The target is a hydrogenase maturation protease from Chloroflexota.

Target sequence: MAGDTTLIIGLGNPILGDDGVGWVIAQKLKKRFASKSNLEFEFLSLGGLSLMERLTGYQNVILIDAISSGKHPKGEVVSFPLSAMPDLTAGHTSSSHDTSLRNALNVGRSMNICLPKDEDILIVAVEAANVYDFSEELTPPVASAVPVAVNLVMNLISKMYKGEKYGIHRNAPSLPVLQPSHRRPIQSNRHDR

Starting minibinder: MNAEELVALLKAVLEEGDAVLGRMVAAGDDPLVIVRVKQGYEREVESIYDQLYEARDRLRRAA

The two are predicted to dock like this:
């Protein structure tokens, strides 16, 4: 059954305020879909190359993350395929955002690692208010986004079961979005704390 | 370090990593070298995350 399993990843760090929102959303989805064998759930605090490695062997991926783009109201949920993002590595910032997920995928592909196509990686992003707060709590606007994001991911999963493509026929937001906000990782052996 | 100091260090390490790796990508450096440098920053970030989890656990015990 090559490529039938969809990987759903909550990204971020749950002890850094709104940076935990991806984990919260993914945990709620995992509970809802606990009996579904064609869905797998991962919880990661690493972006970039470590995230790319975890995508190895999957065809369909949903990434749930906080972003700090400044382009949306706090708590807004947006969704788009990775293929709809402009290439943001050139000229955008001096931060490690230049080593974004798209760059990591290109490095992995240059090393012949089997990775999903950019069009098959869906981003569900929540505009965060505070991602450097030492706290296990979400800010109110981000907490209010959780059910919205859960429902959006459920709709994406439903479309995958109907065989819908993400290309021309999807209403992915192709808007100027989104500096990827990726969190550094970790962590391989401390997820459940 | 206390938690505020750890978060400040985390932010500094992430910003340094972004700058260094961004320059390496722009310069066309060997992908394998870029991977090794990234792994070094990942280890630093992992260490900071571990210390933050320890700080959280101490606060829970001290309460």
């Amino acid at each position: 059954m090559a490529g039938d399993t969809t990987l759903i990843i909550g990204l971020g760090n749950p002890i850094l305020g709104d940076d935990g929102v991806g984990w919260v959303i993914a945990q709620k989805l995992k509970k809802r879909f606990a009996s579904k064998s064609n869905l797998e759930f991962e919880f990661l605090s690493l972006g970039g190359l470590s995230l790319m490695e975890r995508l190895t062997g999957y065809q369909n991926v949903i990434l749930i993350d906080a972003i700090s783009s400044g382009k949306h109201p706090k708590g807004e949920v947006v969704s788009f395929p990775l293929s709809a993002m402009p290439d943001l590595t050139a000229g955008h910032t001096s931060s490690s955002h230049d080593t974004s997920l798209r760059n990591a995928l290109n490095v992995g592909r240059s090393m012949n690692i089997c990775l999903p196509k950019d069009e098959d990686i869906l981003i569900v992003a929540v505009e965060a208010a505070n991602v450097y707060d030492f706290s296990e709590e979400l800010t109110p606007p981000v907490a209010s986004a959780v059910p919205v994001a859960v429902n959006l991911v459920m709709n994406l999963i439903s479309k995958m079961y109907k065989g819908e493509k993400y290309g021309i026929h999807r209403n992915a937001p192709s808007l100027p979005v989104l500096q990827p906000s990726h969190r550094r990782p970790i962590q391989s052996n401390r997820h459940d704390r | 370090m206390n938690a505020e100091e750890l978060v400040a260090l985390l932010k500094a390490v992430l910003e340094e990593g972004d700058a260094v790796l961004g320059r390496m990508v722009a310069a066309g450096d060997d992908p394998l070298v870029i991977v090794r440098v990234k792994q070094g920053y990942e280890r630093e970030v992992e260490s900071i995350y571990d210390q933050l989890y320890e700080a959280r656990d101490r606060l829970r015990r001290a309460a």

All structures and outcomes here were predicted by computation, not measured.

## Mutant 1: D18->T and R56->F

The predictions suggested that D18->T with R56->F may bind far more weakly than the parent (the best design so far, here the starting one). D18, on helix 1, had hydrogen-bonded to target S96, while R56, on helix 2, lay against target F134 and formed a salt bridge with target E136. The mutant could not be placed reliably. Losing the charge pair is a plausible cause, but the two swaps were not separated.

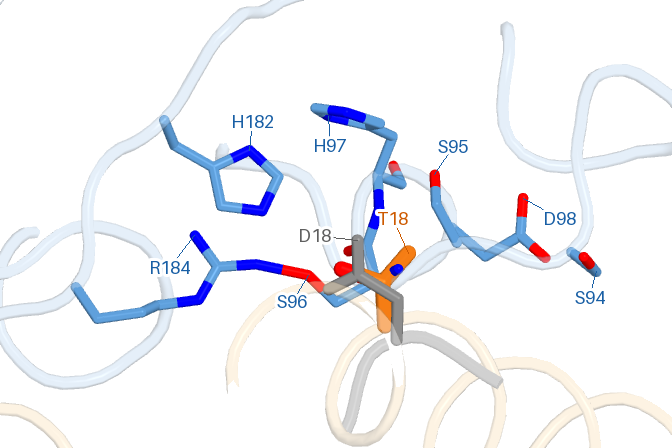
D18->T laid onto the parent's pose near target S96, H97 and R184, with the old side chain gray, the new one orange and target residues blue. Here and below, any dashes link polar atoms that lie close in one sampled model; the discussion ignores those that don't recur across predictions.

## Mutant 2: G17->A and D18->N

With G17->A and D18->N, the computed interface was likely worse than the parent's. G17 had grazed target S96 next to the hydrogen bond from D18. The binder shifted, and neither new residue held a steady contact. Asparagine can still hydrogen-bond, so the lost charge or the added methyl next door may have unsettled this part of helix 1.

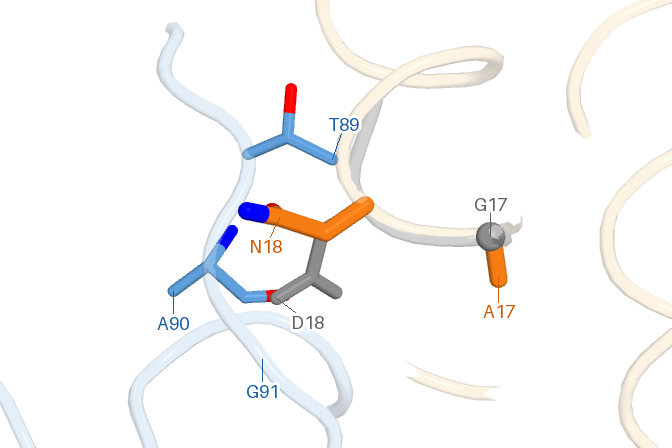
G17->A and D18->N near target T89, A90 and G91, with the parent laid onto the new pose.

## Mutant 3: V35->K and D50->T

Benchmarked against the parent, the mutant with V35->K and D50->T ranked lower for predicted binding. On helix 2, V35 had rested on target L49, whereas lysine formed a salt bridge with target E53 in a shifted pose. Binder position 50 had no stable contact either way. The new charge pair may have been a poor trade for hydrophobic packing, though D50->T could also have contributed.

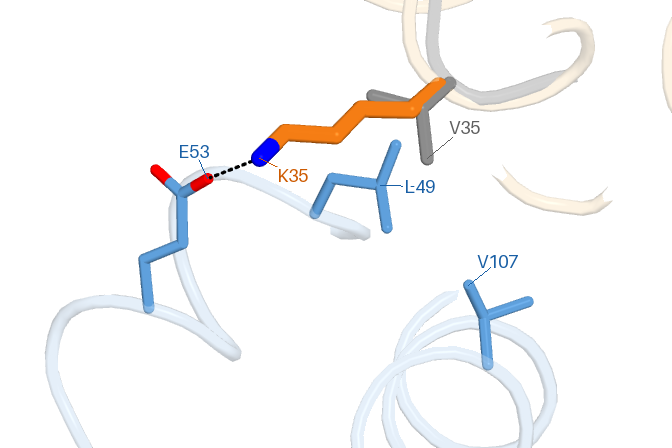
V35->K with target L49, E53 and V107.

## Mutant 4: R56->P

The model said R56->P greatly weakened the interface, and it found no dependable pose. Proline cannot replace arginine's salt bridge to target E136 or its long reach across target F134. It also lacks the backbone NH that a helix needs, so distortion of helix 2 may have added to the cost.

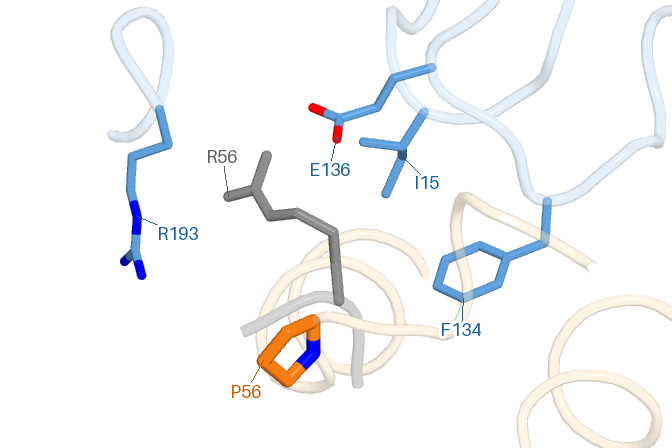
R56->P laid onto the parent's pose, with target F134, E136 and R193.

## Mutant 5: G17->Y

G17->Y was predicted to have essentially no effect on binding. Where glycine had only brushed target S96, tyrosine hydrogen-bonded to the backbone of target G47 and S50 and to the S50 side chain. The pose moved, bringing binder P31, V45 and L59 onto target M111, L46 and F134, respectively. The contacts don't explain why this brought no gain, and the swap was not kept.

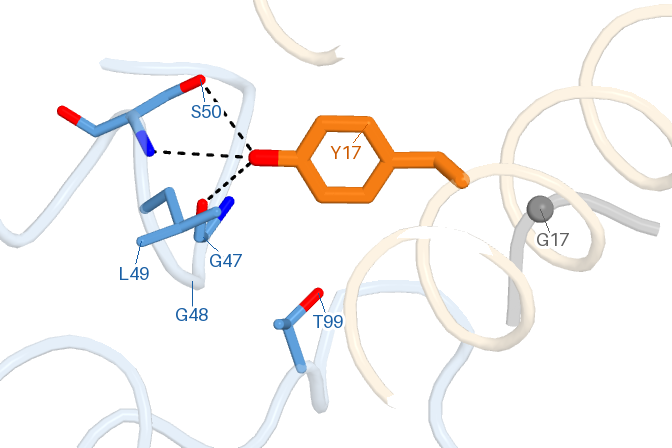
G17->Y with target G47, L49 and S50.

## Mutant 6: Y49->H

Y49->H looked likely to make the binder far less potent than the parent, according to the prediction. Y49, on helix 2, had sat against target N13, R184 and I186, and with histidine there was no trustworthy placement. The smaller, more polar ring probably could not cover the same surface.

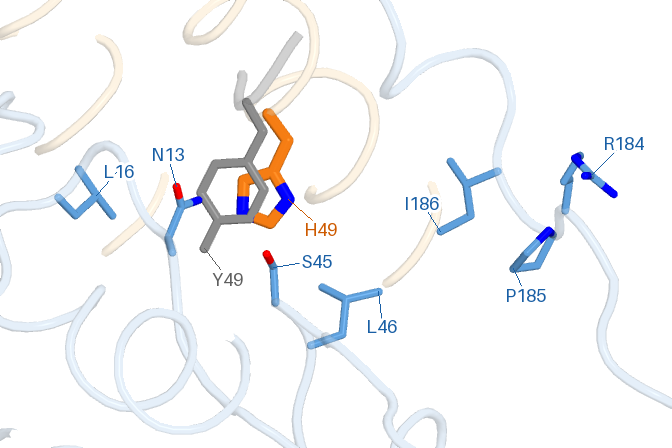
Y49->H with target N13, L46, R184 and I186.

## Mutant 7: L14->F and Q39->S

The modelled interface for L14->F with Q39->S came out far better than the parent's. On helix 1, L14 had touched target Y132 and R184, while phenylalanine kept only Y132. On helix 2, Q39 had no steady partner, and serine just skimmed target L49. The binder resettled, adding contacts from its V35 to target N103, E46 to target L46 and Y49 to target L16.

An aromatic partner may suit target Y132, and a smaller residue at binder position 39 may let helix 2 seat more comfortably. Neither swap was tested alone, and both were carried forward in the new parent.

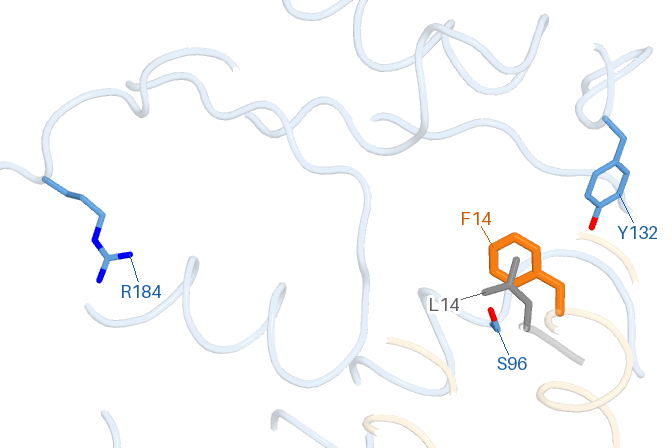
L14->F with target S96, Y132 and R184.

## Mutant 8: P31->I and S39->Q

Against this new parent, P31->I with S39->Q ranked far lower for predicted binding. Isoleucine, like proline, hardly reached target V107. The restored glutamine leaned on target L49, but the pose changed and binder L10 came off target L16. That fits a preference for a small residue at 39, although replacing the helix 2 proline could equally be responsible.

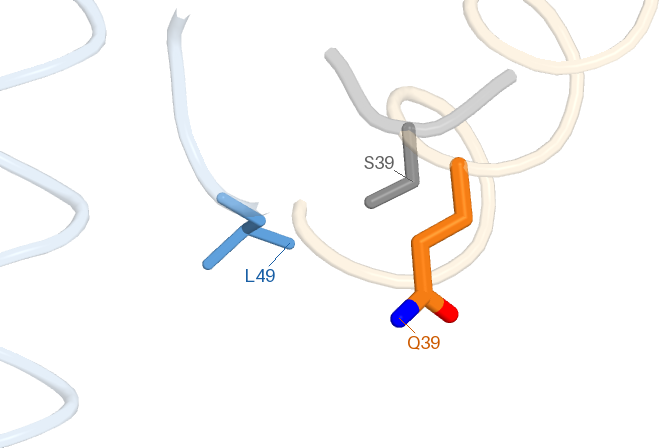
S39->Q beside target L49.

## Mutant 9: A55->V

In the model, A55->V left the interface about as strong as before. Both side chains met target F134 from helix 2, so the site appeared to tolerate a little more hydrophobic bulk without rewarding it. The parent kept alanine.

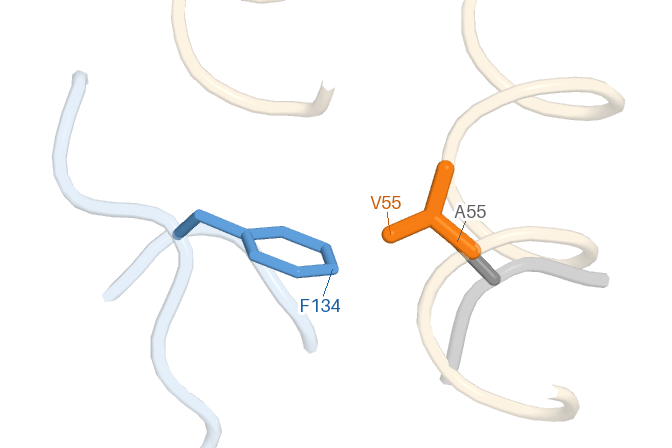
A55->V beside target F134.

## Mutant 10: L10->A

L10->A was predicted to weaken binding sharply. Leucine had reached from helix 1 to target L16 and Y132, and alanine held on to neither. The binder also moved, and its Y49 lost contact with target L46. This single swap suggests that the hydrophobic patch needs a side chain long enough to fill it.

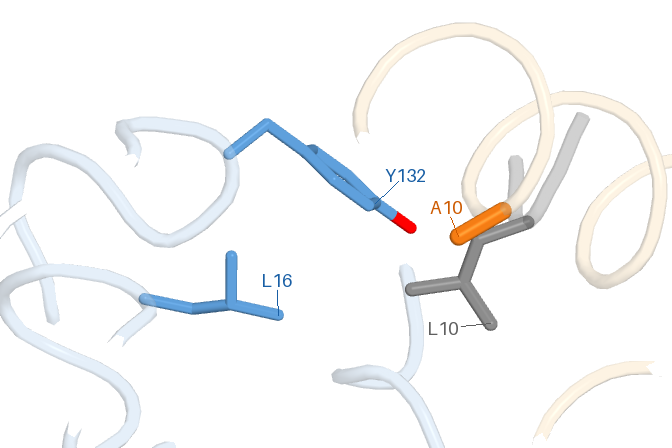
L10->A with target L16 and Y132.

## Mutant 11: Y49->F and L52->I

Together, Y49->F and L52->I were expected to leave the binder much less potent than the parent. Y49 had nestled among target N13, L16, S45 and L46, with L52 against target F134. No reliable pose emerged for the mutant. Both swaps look conservative, but one removes a hydroxyl and the other adds branching next to the helix backbone, and either could have mattered.

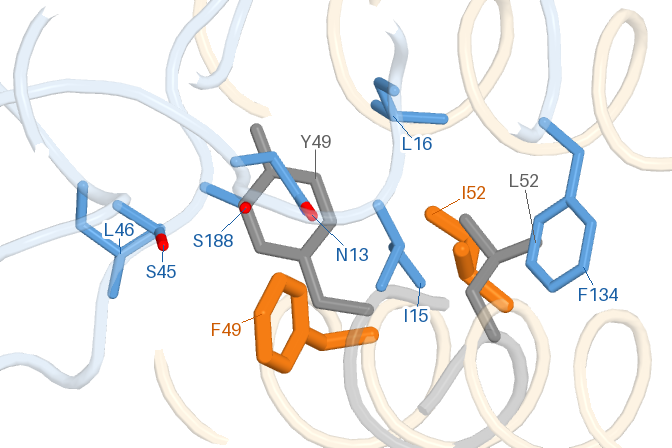
Y49->F and L52->I with target N13, L16, S45, L46 and F134.

## Mutant 12: V45->W

For V45->W, the predicted interface was likely poorer than the parent's. Valine had packed from helix 2 against target L46, but tryptophan found no lasting contact. The pose shifted and binder F14 left target Y132, suggesting that the large ring did not fit where valine had.

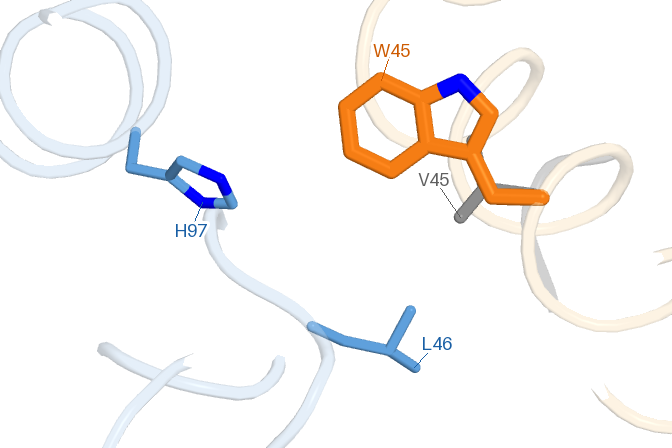
V45->W with target L46 and H97.

## Mutant 13: L21->F

Compared with the parent, L21->F ranked higher for predicted binding. Leucine at this helix 1 position had made no consistent contact, whereas phenylalanine lay against target L49, S100, N103, A104 and V107. As the pose adjusted, binder V25 replaced V35 on target N103, P31 met target M111 and K38 met target L49.

The broad, nonpolar ring probably filled a patch between target helices that leucine could not. This mutant became the parent.

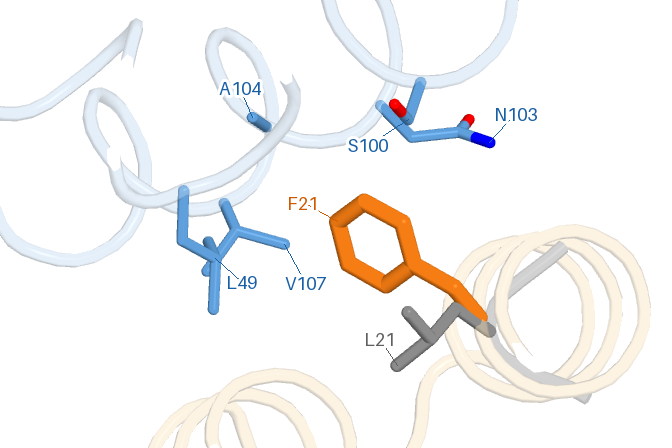
L21->F with target L49, S100, N103, A104 and V107, the earlier binder laid onto the new pose.

## Mutant 14: Y49->M

The model indicated that Y49->M weakened the interface. Methionine preserved the packing against target N13, S45 and L46, but lost the hydrogen bond that tyrosine made to the S45 backbone in this parent. A new contact between binder F14 and target H97 did not compensate. Taken with the histidine and phenylalanine mutants, this suggests that the site favors tyrosine's combination of a large ring and a polar tip.

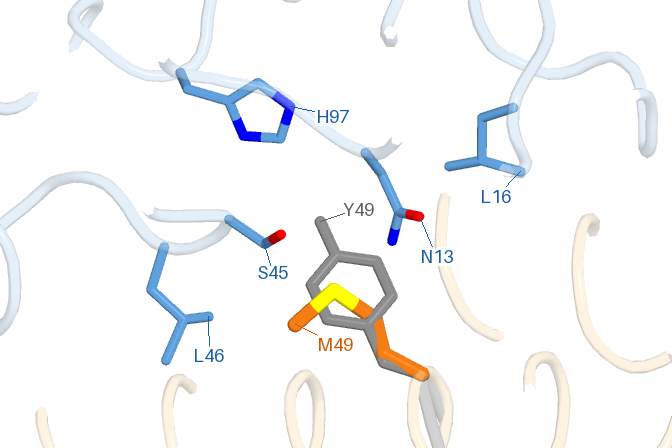
Y49->M with target N13, S45, L46 and H97.

## Mutant 15: E15->R and P31->K

E15->R with P31->K was computed to weaken binding severely. E15, on helix 1, had no regular target partner, while P31 had rested against target M111. The mutant gave no convincing pose. Lysine may be unwelcome beside that hydrophobic residue, and the pair also made the binder more positive, but the cause was not isolated.

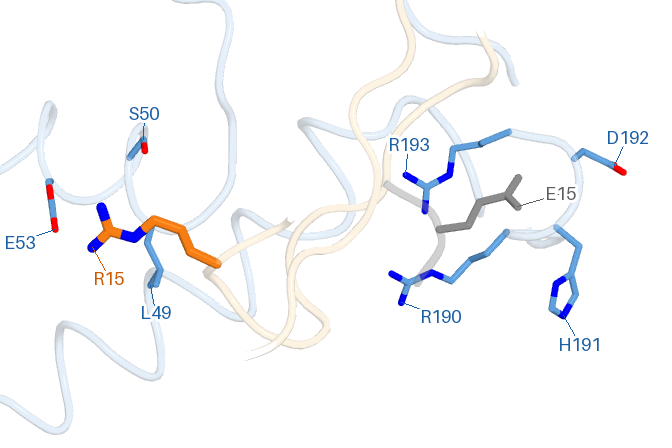
E15->R laid onto the parent's pose, with target E53, R190, D192 and R193.

## Mutant 16: E15->I

E15->I was predicted to leave the binder about as potent as the parent. Neither side chain engaged the target steadily, so the negative charge appeared dispensable. That points tentatively to P31->K in the previous mutant, though tolerating isoleucine does not mean tolerating arginine. E15 stayed.

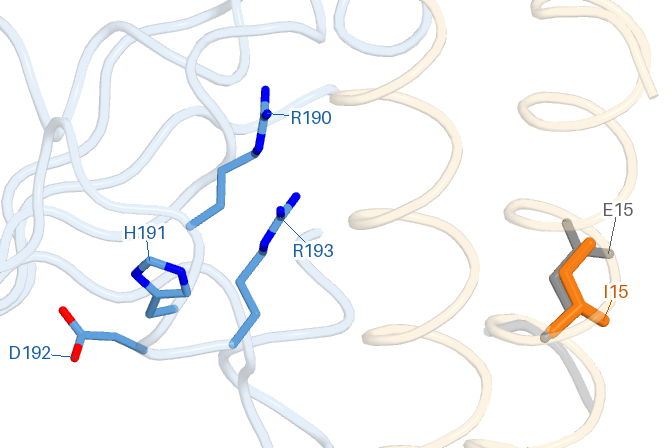
E15->I with target R190, H191, D192 and R193.

## Mutant 17: F14->W and F21->Y

With F14->W and F21->Y, the modelled interface was likely worse than the parent's. Tryptophan gave up target Y132 to hydrogen-bond with target S96 and lie against H97. Tyrosine bonded to the backbone of target T99 and touched T99, S100 and N103, but lost target L49, A104 and V107.

In the shifted pose, binder V35 gained target V107, while binder V25, P31 and K38 lost their contacts. The new hydrogen bonds apparently did not repay the lost packing, though neither swap can be blamed alone.

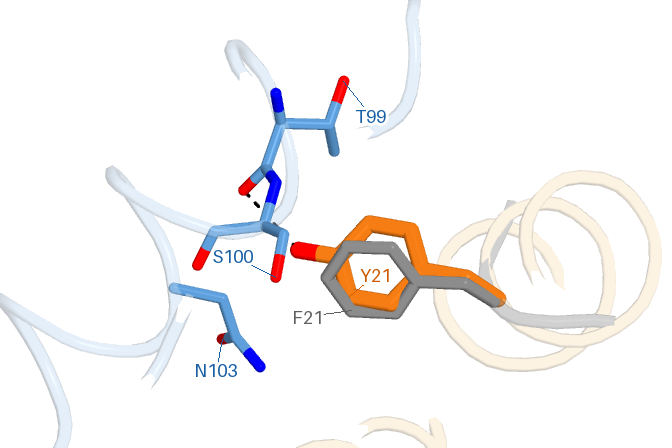
F21->Y with target T99, S100 and N103, the parent laid onto the new pose.

## The best design and what the target favors

The best design was mutant 13, which carried L14->F, L21->F and Q39->S and ranked far above the start for predicted binding.

Final sequence: MNAEELVALLKAVFEEGDAVFGRMVAAGDDPLVIVRVKSGYEREVESIYDQLYEARDRLRRAA

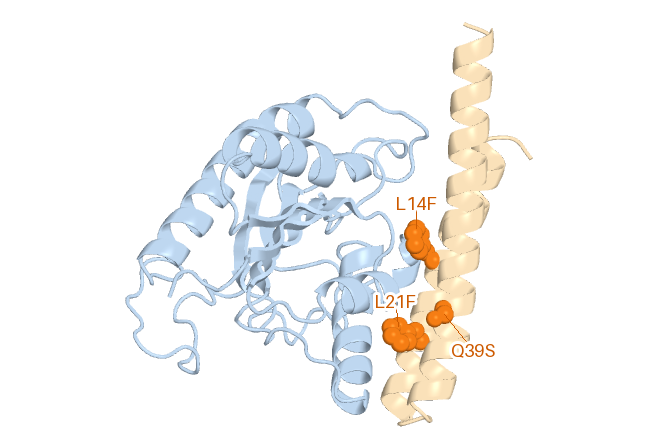
The final complex, with the target pale blue, the binder pale orange and the side chains from L14->F, L21->F and Q39->S as orange spheres.

On binder helix 1, the predictions favored substantial nonpolar side chains: leucine at 10 against target L16, phenylalanine at 14 against target Y132, and phenylalanine at 21 against target L49, A104 and V107. The gain with F14 came jointly with a small serine at 39, so the two are best kept together.

On helix 2, they favored compact valine at 45 against target L46, tyrosine at 49 for packing and a hydrogen bond to the target S45 backbone, and arginine at 56 against target F134 and E136. Support for binder P31, V35 and L52 came only from paired swaps. Binder E42, Y53 and R60 made polar contacts with target S50, N13 and E136, respectively, but were never varied.

The predictions argued against trimming binder L10, replacing Y49, or putting tryptophan at 45 or proline at 56, and less certainly against lysine at 31 or 35. Mutants that added hydrogen bonds or a salt bridge ranked no higher for it, so the modelled preference was to preserve the existing polar anchors and extend nonpolar packing where there was room.